# Side-chain swaps in a minibinder against a SnoaL-like domain-containing protein

The surface covered by this binder centred on a helix of its target, a SnoaL-like domain-containing protein. Small alanine and valine side chains lay there among longer glutamines, glutamates and arginines, and nearby strands offered leucines and exposed backbone.

Target sequence: MEYRNRPETVVQRQLDAYNARDLDAWIATYAPDAKQYLFPGTLLAEGVEQIRARSVARFQEPNLHAALLKRTVIGDIVIDHERVTRTFSEGTGTLEMMATYRVVSGAIAEASFVFGPPVLDTTL

The starting binder was a helical protein of 77 residues.

Starting sequence: MSEKELREVAILIADAGLEKFDEEKPELDPNNGPEGYIEFVSDYGFELLKEKGFSEEEAEEAIEFYRIFASYDEFAK

This is the structural model for those sequences.
Amino acid sequence: MEYRNRPETVVQRQLDAYNARDLDAWIATYAPDAKQYLFPGTLLAEGVEQIRARSVARFQEPNLHAALLKRTVIGDIVIDHERVTRTFSEGTGTLEMMATYRVVSGAIAEASFVFGPPVLDTTL
Amino acid sequence: MSEKELREVAILIADAGLEKFDEEKPELDPNNGPEGYIEFVSDYGFELLKEKGFSEEEAEEAIEFYRIFASYDEFAK
């Protein structure tokens, strides 16, 4: 497997694009027929057209940022534990999440998400 | 509408909404998160669907689906 197509390299490229709010670069890390799920199996989006469409709004957030806390790689599976800065209705804050990715042929074929509860920022 | 149809219409709403948003460049409250953007797209999308021949009930159903689809978010539960 070429170095740039290793599962963790693909997922890192996805994360870098996310943090740059570069939707085109972000969607390019997904396979055309990729699927996104909410754990344990609710289908969020099927195919890059749906994935893109559901993500546009989040990419408009000015403070969007996913900090990688820990990455685990098992074969073609990459599991990222992240703390994501979001703008909630009550103010800016963070949530922790787990994203499990299956990478096939240099692209994300499946992603499954677990979200923790929001924690609002303390401005002082 | 079937789930497949709702997802197809959600793509239409998202694409047209982004184009309209980029054209108008509305001022959104940055502290309102994605909700301000989704509300803009939903309002425009509702009118667009009626212009395309959807009934008011169909447009309401499609926009409700779009809001969940676009904002899928732990706080909606």
């Amino acid at each position: 497997m070429e170095y740039r197509n290793r599962p963790e390299t693909v997922v890192q490229r996805q994360l870098d694009a996310y943090n740059a709010r570069d939707l085109d670069a972000w969607i390019a890390t997904y396979a055309p027929d990729a699927k996104q799920y909410l754990f344990p199996g609710t289908l969020l989006a099927e195919g890059v057209e749906q994935i893109r469409a559901r993500s546009v709004a989040r990419f408009q957030e000015p403070n969007l940022h996913a900090a990688l806390l820990k990455r685990t790689v098992i074969g073609d599976i990459v599991i990222d534990h992240e703390r994501v800065t979001r703008t909630f209705s009550e103010g800016t804050g963070t949530l922790e999440m787990m994203a499990t990715y299956r990478v096939v042929s240099g692209a994300i074929a499946e992603a499954s998400f677990v979200f923790g509860p929001p924690v609002l920022d303390t401005t002082l | 509408m079937s789930e497949k149809e709702l997802r197809e219409v959600a793509i239409l709403i998202a694409d047209a909404g982004l184009e309209k948003f980029d054209e108008e460049k509305p001022e959104l409250d940055p502290n309102n998160g994605p909700e301000g953007y989704i509300e803009f797209v939903s309002d425009y999308g509702f009118e667009l669907l009626k212009e395309k021949g959807f009934s008011e009930e169909e447009a309401e159903e499609a926009i409700e689906f779009y809001r969940i689809f676009a904002s899928y978010d732990e706080f909606a539960k």

All structures and binding outcomes described here were predicted by computer, and none was measured. Each design was made from the current lead, the best-ranked sequence up to that point, and compared with it.

## 1. G33A

Binder G33, in helix 2, only grazed target T87. Computationally, the binder carrying G33A bound far less favorably than the starting design. No reliable pose emerged, so contacts could not explain the loss. The added methyl group may have been hard to accommodate in this particular sequence.

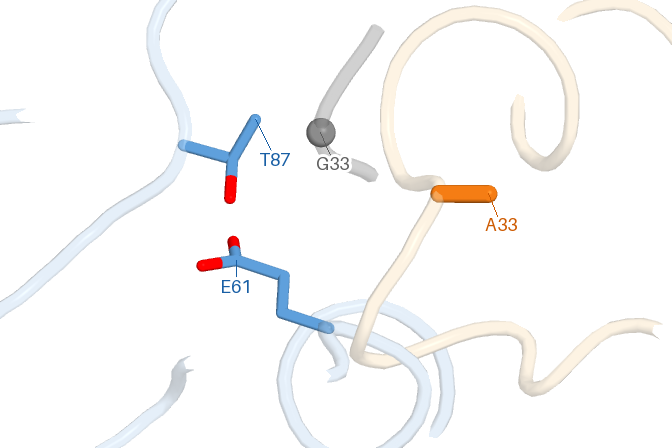
G33A is laid onto the earlier pose near target E61 and T87, with the old side chain gray, the new one orange and target residues blue. Only one of the repeated predictions is pictured each time, with dashes for its possible hydrogen bonds; the text follows the consensus of the predictions, so the two can differ.

## 2. L18N

Binder L18, in helix 1, rested against target V56. With L18N, predicted binding deteriorated. Asparagine hardly reached V56, and although binder E74 gained contact with target F88, a polar amide was probably a poor substitute for leucine against a valine. The starting design remained the current lead.

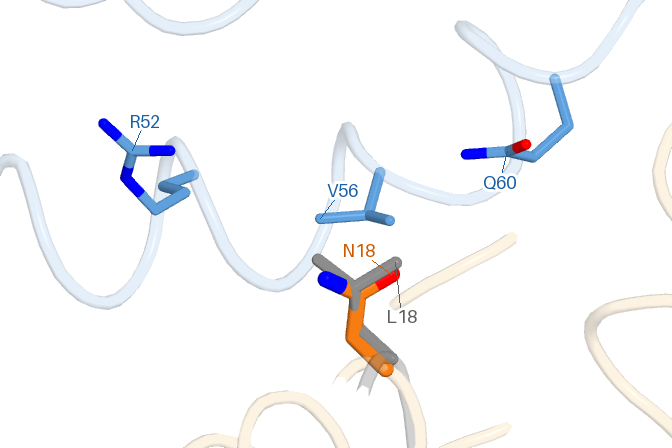
L18N is shown with target R52, V56 and Q60.

## 3. P34F

Binder P34, in helix 2, lay against target A57 and E61. P34F improved modelled binding and was carried forward. Phenylalanine kept both contacts and added target R58, while binder Y37 lost target V56. The larger ring probably covered more of the hydrocarbon stems of the arginine and glutamate, which offer nonpolar surface despite their charged tips.

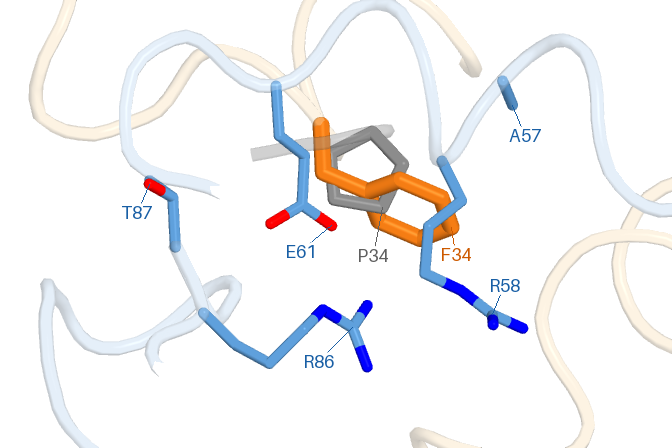
P34F is shown with target A57, R58 and E61.

## 4. A14S

Binder A14, in helix 1, sat against target A53. The predicted affinity of variant A14S was higher than that of the current lead. Serine preserved the packing and added a hydrogen bond to the A53 backbone, and binder Y37 regained target V56. A hydroxyl apparently supplied a polar link with little extra bulk. The current lead now carried A14S+P34F.

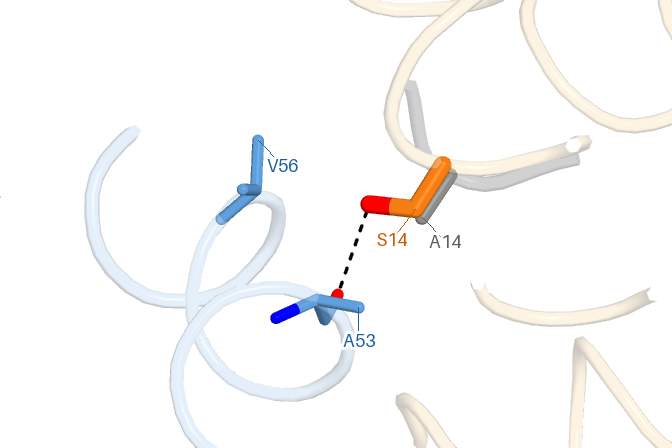
A14S is shown with target A53 and V56.

## 5. F69I

Binder F69, in helix 3, spanned target Q50, A53 and R54. With F69I included, the binder was expected to fall far short of the current lead. It could not be placed confidently on the target, and the swap was dropped. Isoleucine is also hydrophobic, so the reach and flat shape of the ring were probably what mattered.

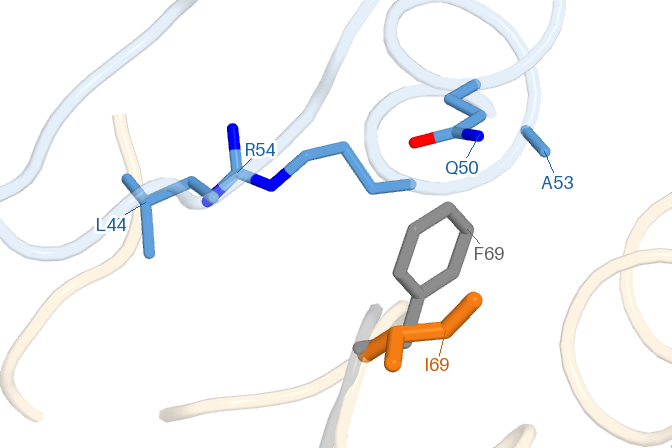
F69I is shown with target L44, Q50, A53 and R54.

## 6. Y72H+K77Y

In the binder's tail, Y72 touched target R58. Binder K77 hydrogen-bonded to target Q14, formed a salt bridge with E82 and lay against Y18, E82 and M97. Y72H+K77Y was predicted to weaken binding and was set aside.

Binder H72 made no lasting contact. Binder Y77 retained the packing, added target F113 and hydrogen-bonded to E82, but lacked the salt bridge and the Q14 bond. Either swap could have been responsible.

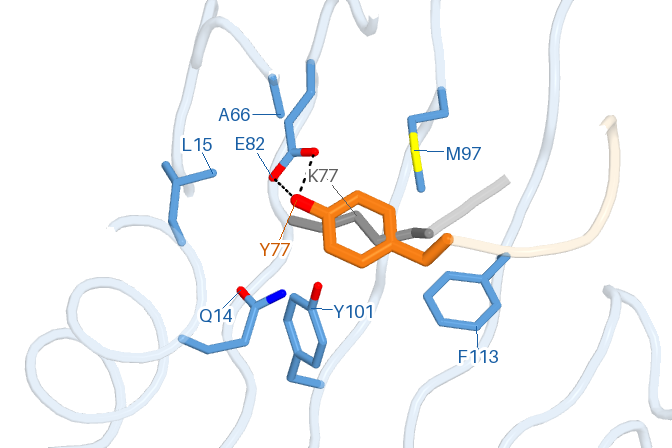
K77Y is shown with target Q14, E82, M97 and F113.

## 7. I11V+G33A

Binder I11, in helix 1, contacted target E49, Q50 and A53, while binder G33 had no steady partner. In the calculation, I11V+G33A bound more favorably than the current lead and replaced it.

The pose shifted, with the smaller valine keeping target Q50 and A53 and the alanine brushing Q60, E61 and P62. G33A alone had fared very poorly in the starting sequence, so its effect seemed to depend on context. I11V, the earlier swaps or both may have made room for it.

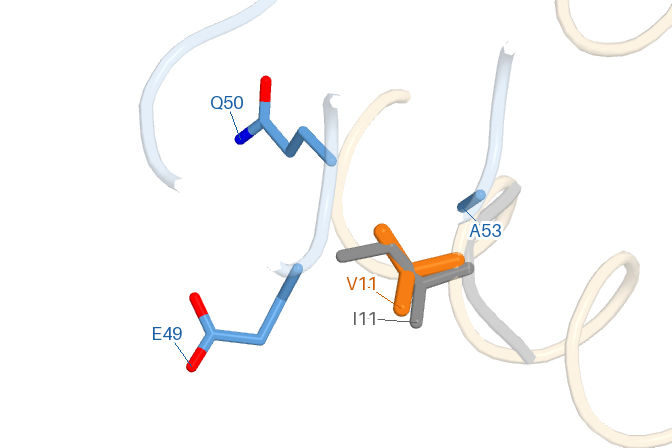
I11V is shown with target E49, Q50 and A53.

## 8. F34P

Binder F34 covered target A57, R58 and E61. When F34P restored the original proline, computed binding declined, so phenylalanine stayed. Proline met target E61 and T87 in a shifted pose. Despite some new packing elsewhere, binder R7 lost its hydrogen bonds to the backbone of target L43 and L44, suggesting that the ring helped seat distant parts of the interface.

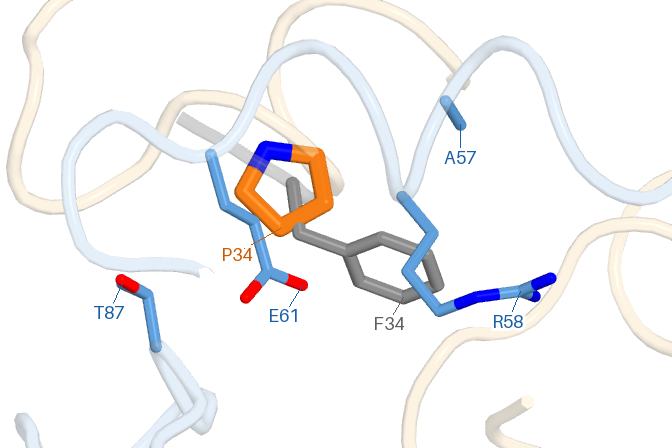
F34P is shown with target A57, R58, E61 and T87.

## 9. R7S

Binder R7, in helix 1, hydrogen-bonded to the backbone of target L43 and L44, and both bonded to and lay along Q50. R7S weakened predicted binding and was not kept. The binder moved, and serine only skimmed Q50. It was presumably too short to bridge the target's strand and helix as arginine had.

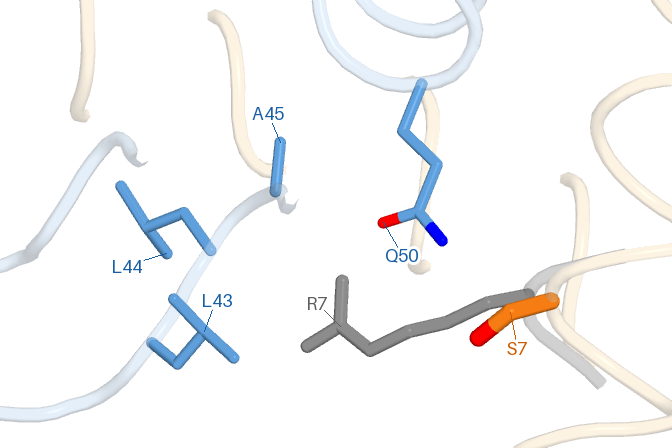
R7S is shown with target L43, L44 and Q50.

## 10. P30V+A33N

Binder P30, in a loop, lightly touched target P62, and binder A33 grazed target Q60, E61 and P62. The modelled affinity of P30V+A33N was far lower than that of the current lead, which stood. No dependable pose was found. With so little direct contact at stake, an altered backbone shape leading into helix 2 was a possible cause, though neither swap was tested alone.

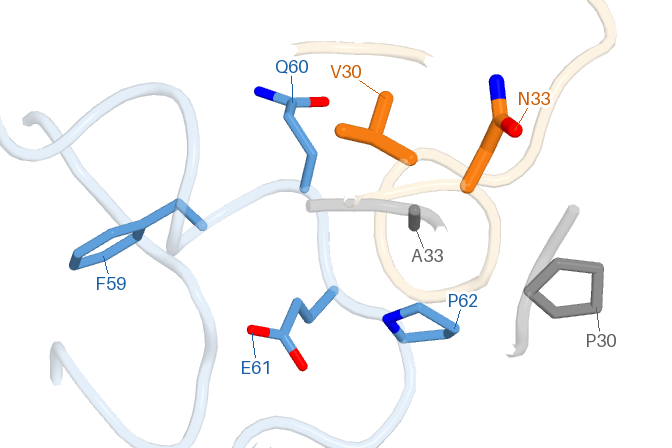
P30V+A33N is laid onto the earlier pose near target Q60, E61 and P62.

## 11. F34W+Y37L

In binder helix 2, F34 rested on target A57, R58 and E61, and Y37 on target V56, A57 and Q60. A binder including F34W+Y37L was expected to underperform the current lead, and the pair was dropped.

Tryptophan lost target R58 but reached Q60, P62 and T87, while leucine only brushed the tyrosine's former partners. The pose changed, and binder R7 lost its bonds to the target backbone. Together, the new shapes probably seated the binder less well.

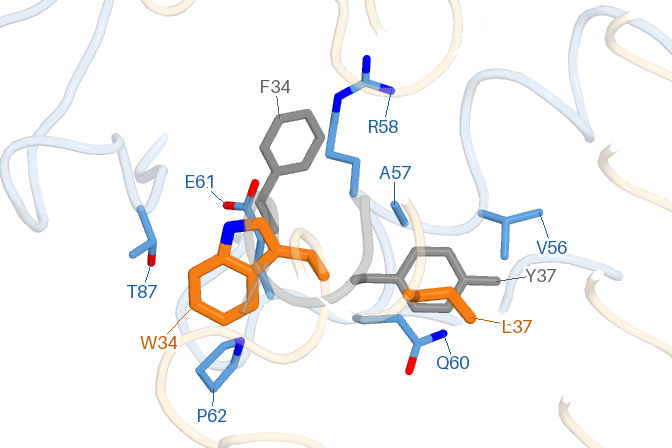
F34W+Y37L is shown with target V56, A57, R58, Q60 and E61.

## 12. A70V+D73P

Binder A70, in helix 3, scarcely met target R54, while binder D73, in the tail, formed salt bridges with target R58 and R86. A70V+D73P was predicted to strengthen binding, and this design became the current lead.

In a shifted pose, valine grazed target A53 and R54, and proline packed against target L38 and F115. Binder Y72 gained a backbone hydrogen bond to target R54, and binder A33 settled onto target Q60. Nonpolar packing and a stiffer tail may have outweighed the lost salt bridges, but the two swaps' contributions could not be separated.

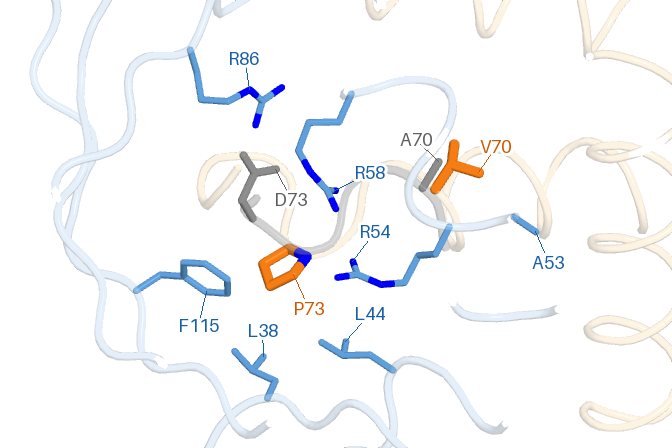
A70V+D73P is shown with target L38, R54, R58, R86 and F115.

## 13. R7L+I38Y

Binder R7 still hydrogen-bonded to target L43, L44 and Q50, and binder I38, in helix 2, touched target A57. Computationally, R7L+I38Y bound less favorably than the current lead and was discarded. Leucine, whose side chain cannot form hydrogen bonds, hardly reached Q50, and tyrosine found no steady partner. Either loss could have contributed.

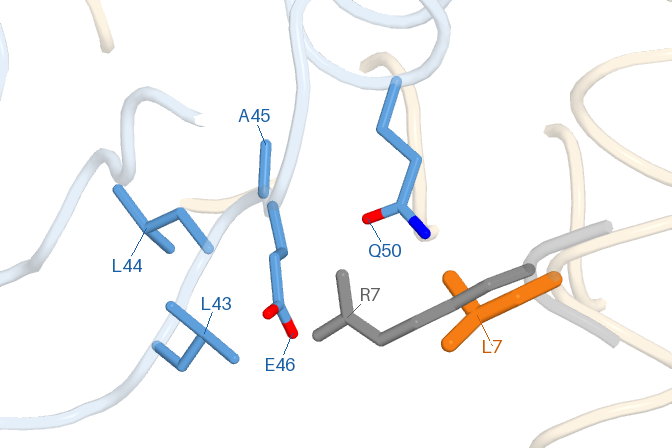
R7L is shown with target L43, L44 and Q50.

## 14. L28H+F34W

Binder L28, in a loop, skimmed target Q60, and binder F34 lay across target A57, R58 and E61. With L28H+F34W, predicted binding deteriorated sharply, and neither swap was kept.

Histidine made no stable contact, tryptophan again missed target R58, and binder Y72 lost its hold on target L44 and R54. Tryptophan may have been too bulky here, although it was never tried alone.

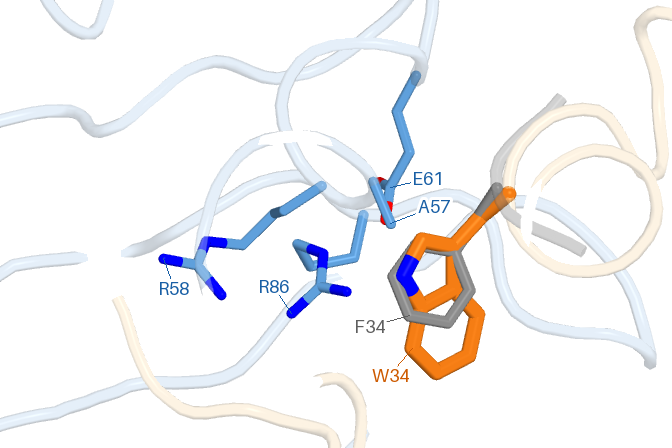
F34W is shown with target A57, R58, E61 and R86.

## 15. Y37L+A76F

Binder Y37 covered target V56, A57 and Q60, and binder A76, in the tail, touched target F115. Y37L+A76F greatly weakened modelled binding and was rejected.

Phenylalanine kept target F115 and added a backbone hydrogen bond to target R86. However, leucine lost target V56, and binder S14 and Y72 lost their hydrogen bonds to target A53 and R54, respectively. Both designs containing Y37L ranked lower, hinting that the ring mattered, but each carried a second swap.

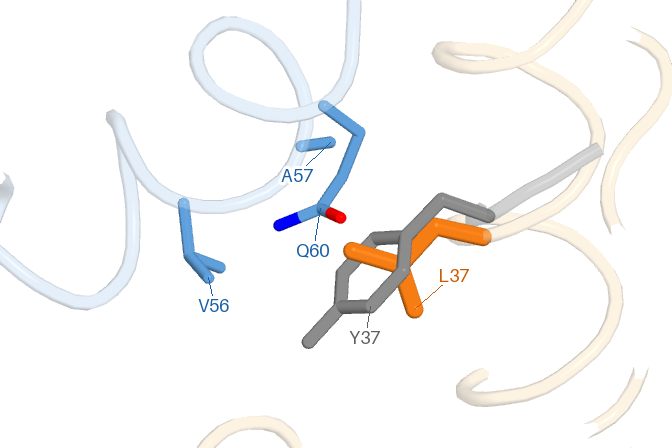
Y37L is shown with target V56, A57 and Q60.

## 16. R7W+Y72D

Binder R7 linked target L43, L44 and Q50, while binder Y72 rested on target L38 and L44 and made a backbone hydrogen bond to R54. The predicted affinity of R7W+Y72D was far lower than that of the current lead.

Tryptophan lay against target Q50 and R54 without arginine's hydrogen bonds, and aspartate held no steady contact. A new salt bridge between binder D15 and target R52 apparently could not offset these losses, and the pair was dropped.

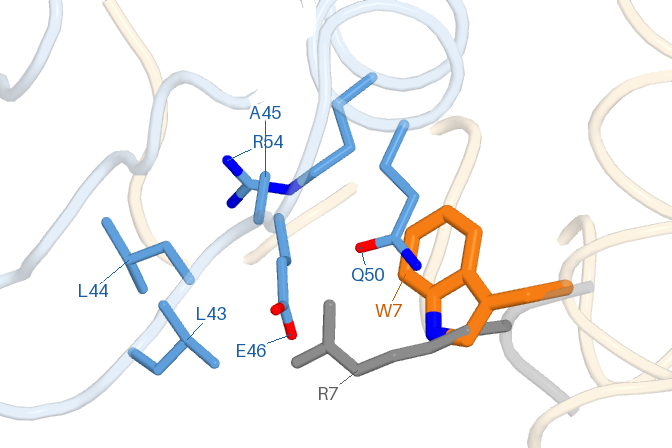
R7W is shown with target L43, L44, Q50 and R54.

## What this target wants from a binder

Design 12 was the best overall, carrying I11V+A14S+G33A+P34F+A70V+D73P. It was predicted to bind far better than the start, with a confidently modelled interface.

Final sequence: MSEKELREVAVLISDAGLEKFDEEKPELDPNNAFEGYIEFVSDYGFELLKEKGFSEEEAEEAIEFYRIFVSYPEFAK

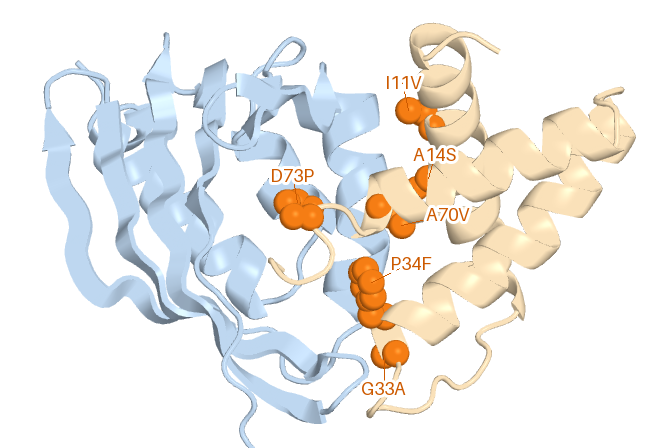
The final complex is shown with the target pale blue, the binder pale orange and side chains that differ from the start as orange spheres.

The predictions favored aromatic and aliphatic cover along the target helix: binder F69 over target Q50, A53 and R54, binder F34 over target A57, R58 and E61, and binder L18 on target V56. They also favored polar groups that reached the target backbone, with a long arginine at binder position 7 and a compact serine at 14. Single swaps supported all five preferences.

Paired swaps gave more tentative support to tyrosines at binder positions 37 and 72, aliphatic side chains at 11, 38 and 70, and a proline at 73 facing target L38 and F115. Alanine at binder position 33 depended on its context.

The predictions argued against giving up the binder's arginine at 7, placing asparagine at 18, or replacing the rings at 34 and 69 with smaller side chains. Extra bulk was no general remedy, since every design that introduced tryptophan ranked below the lead it was made from.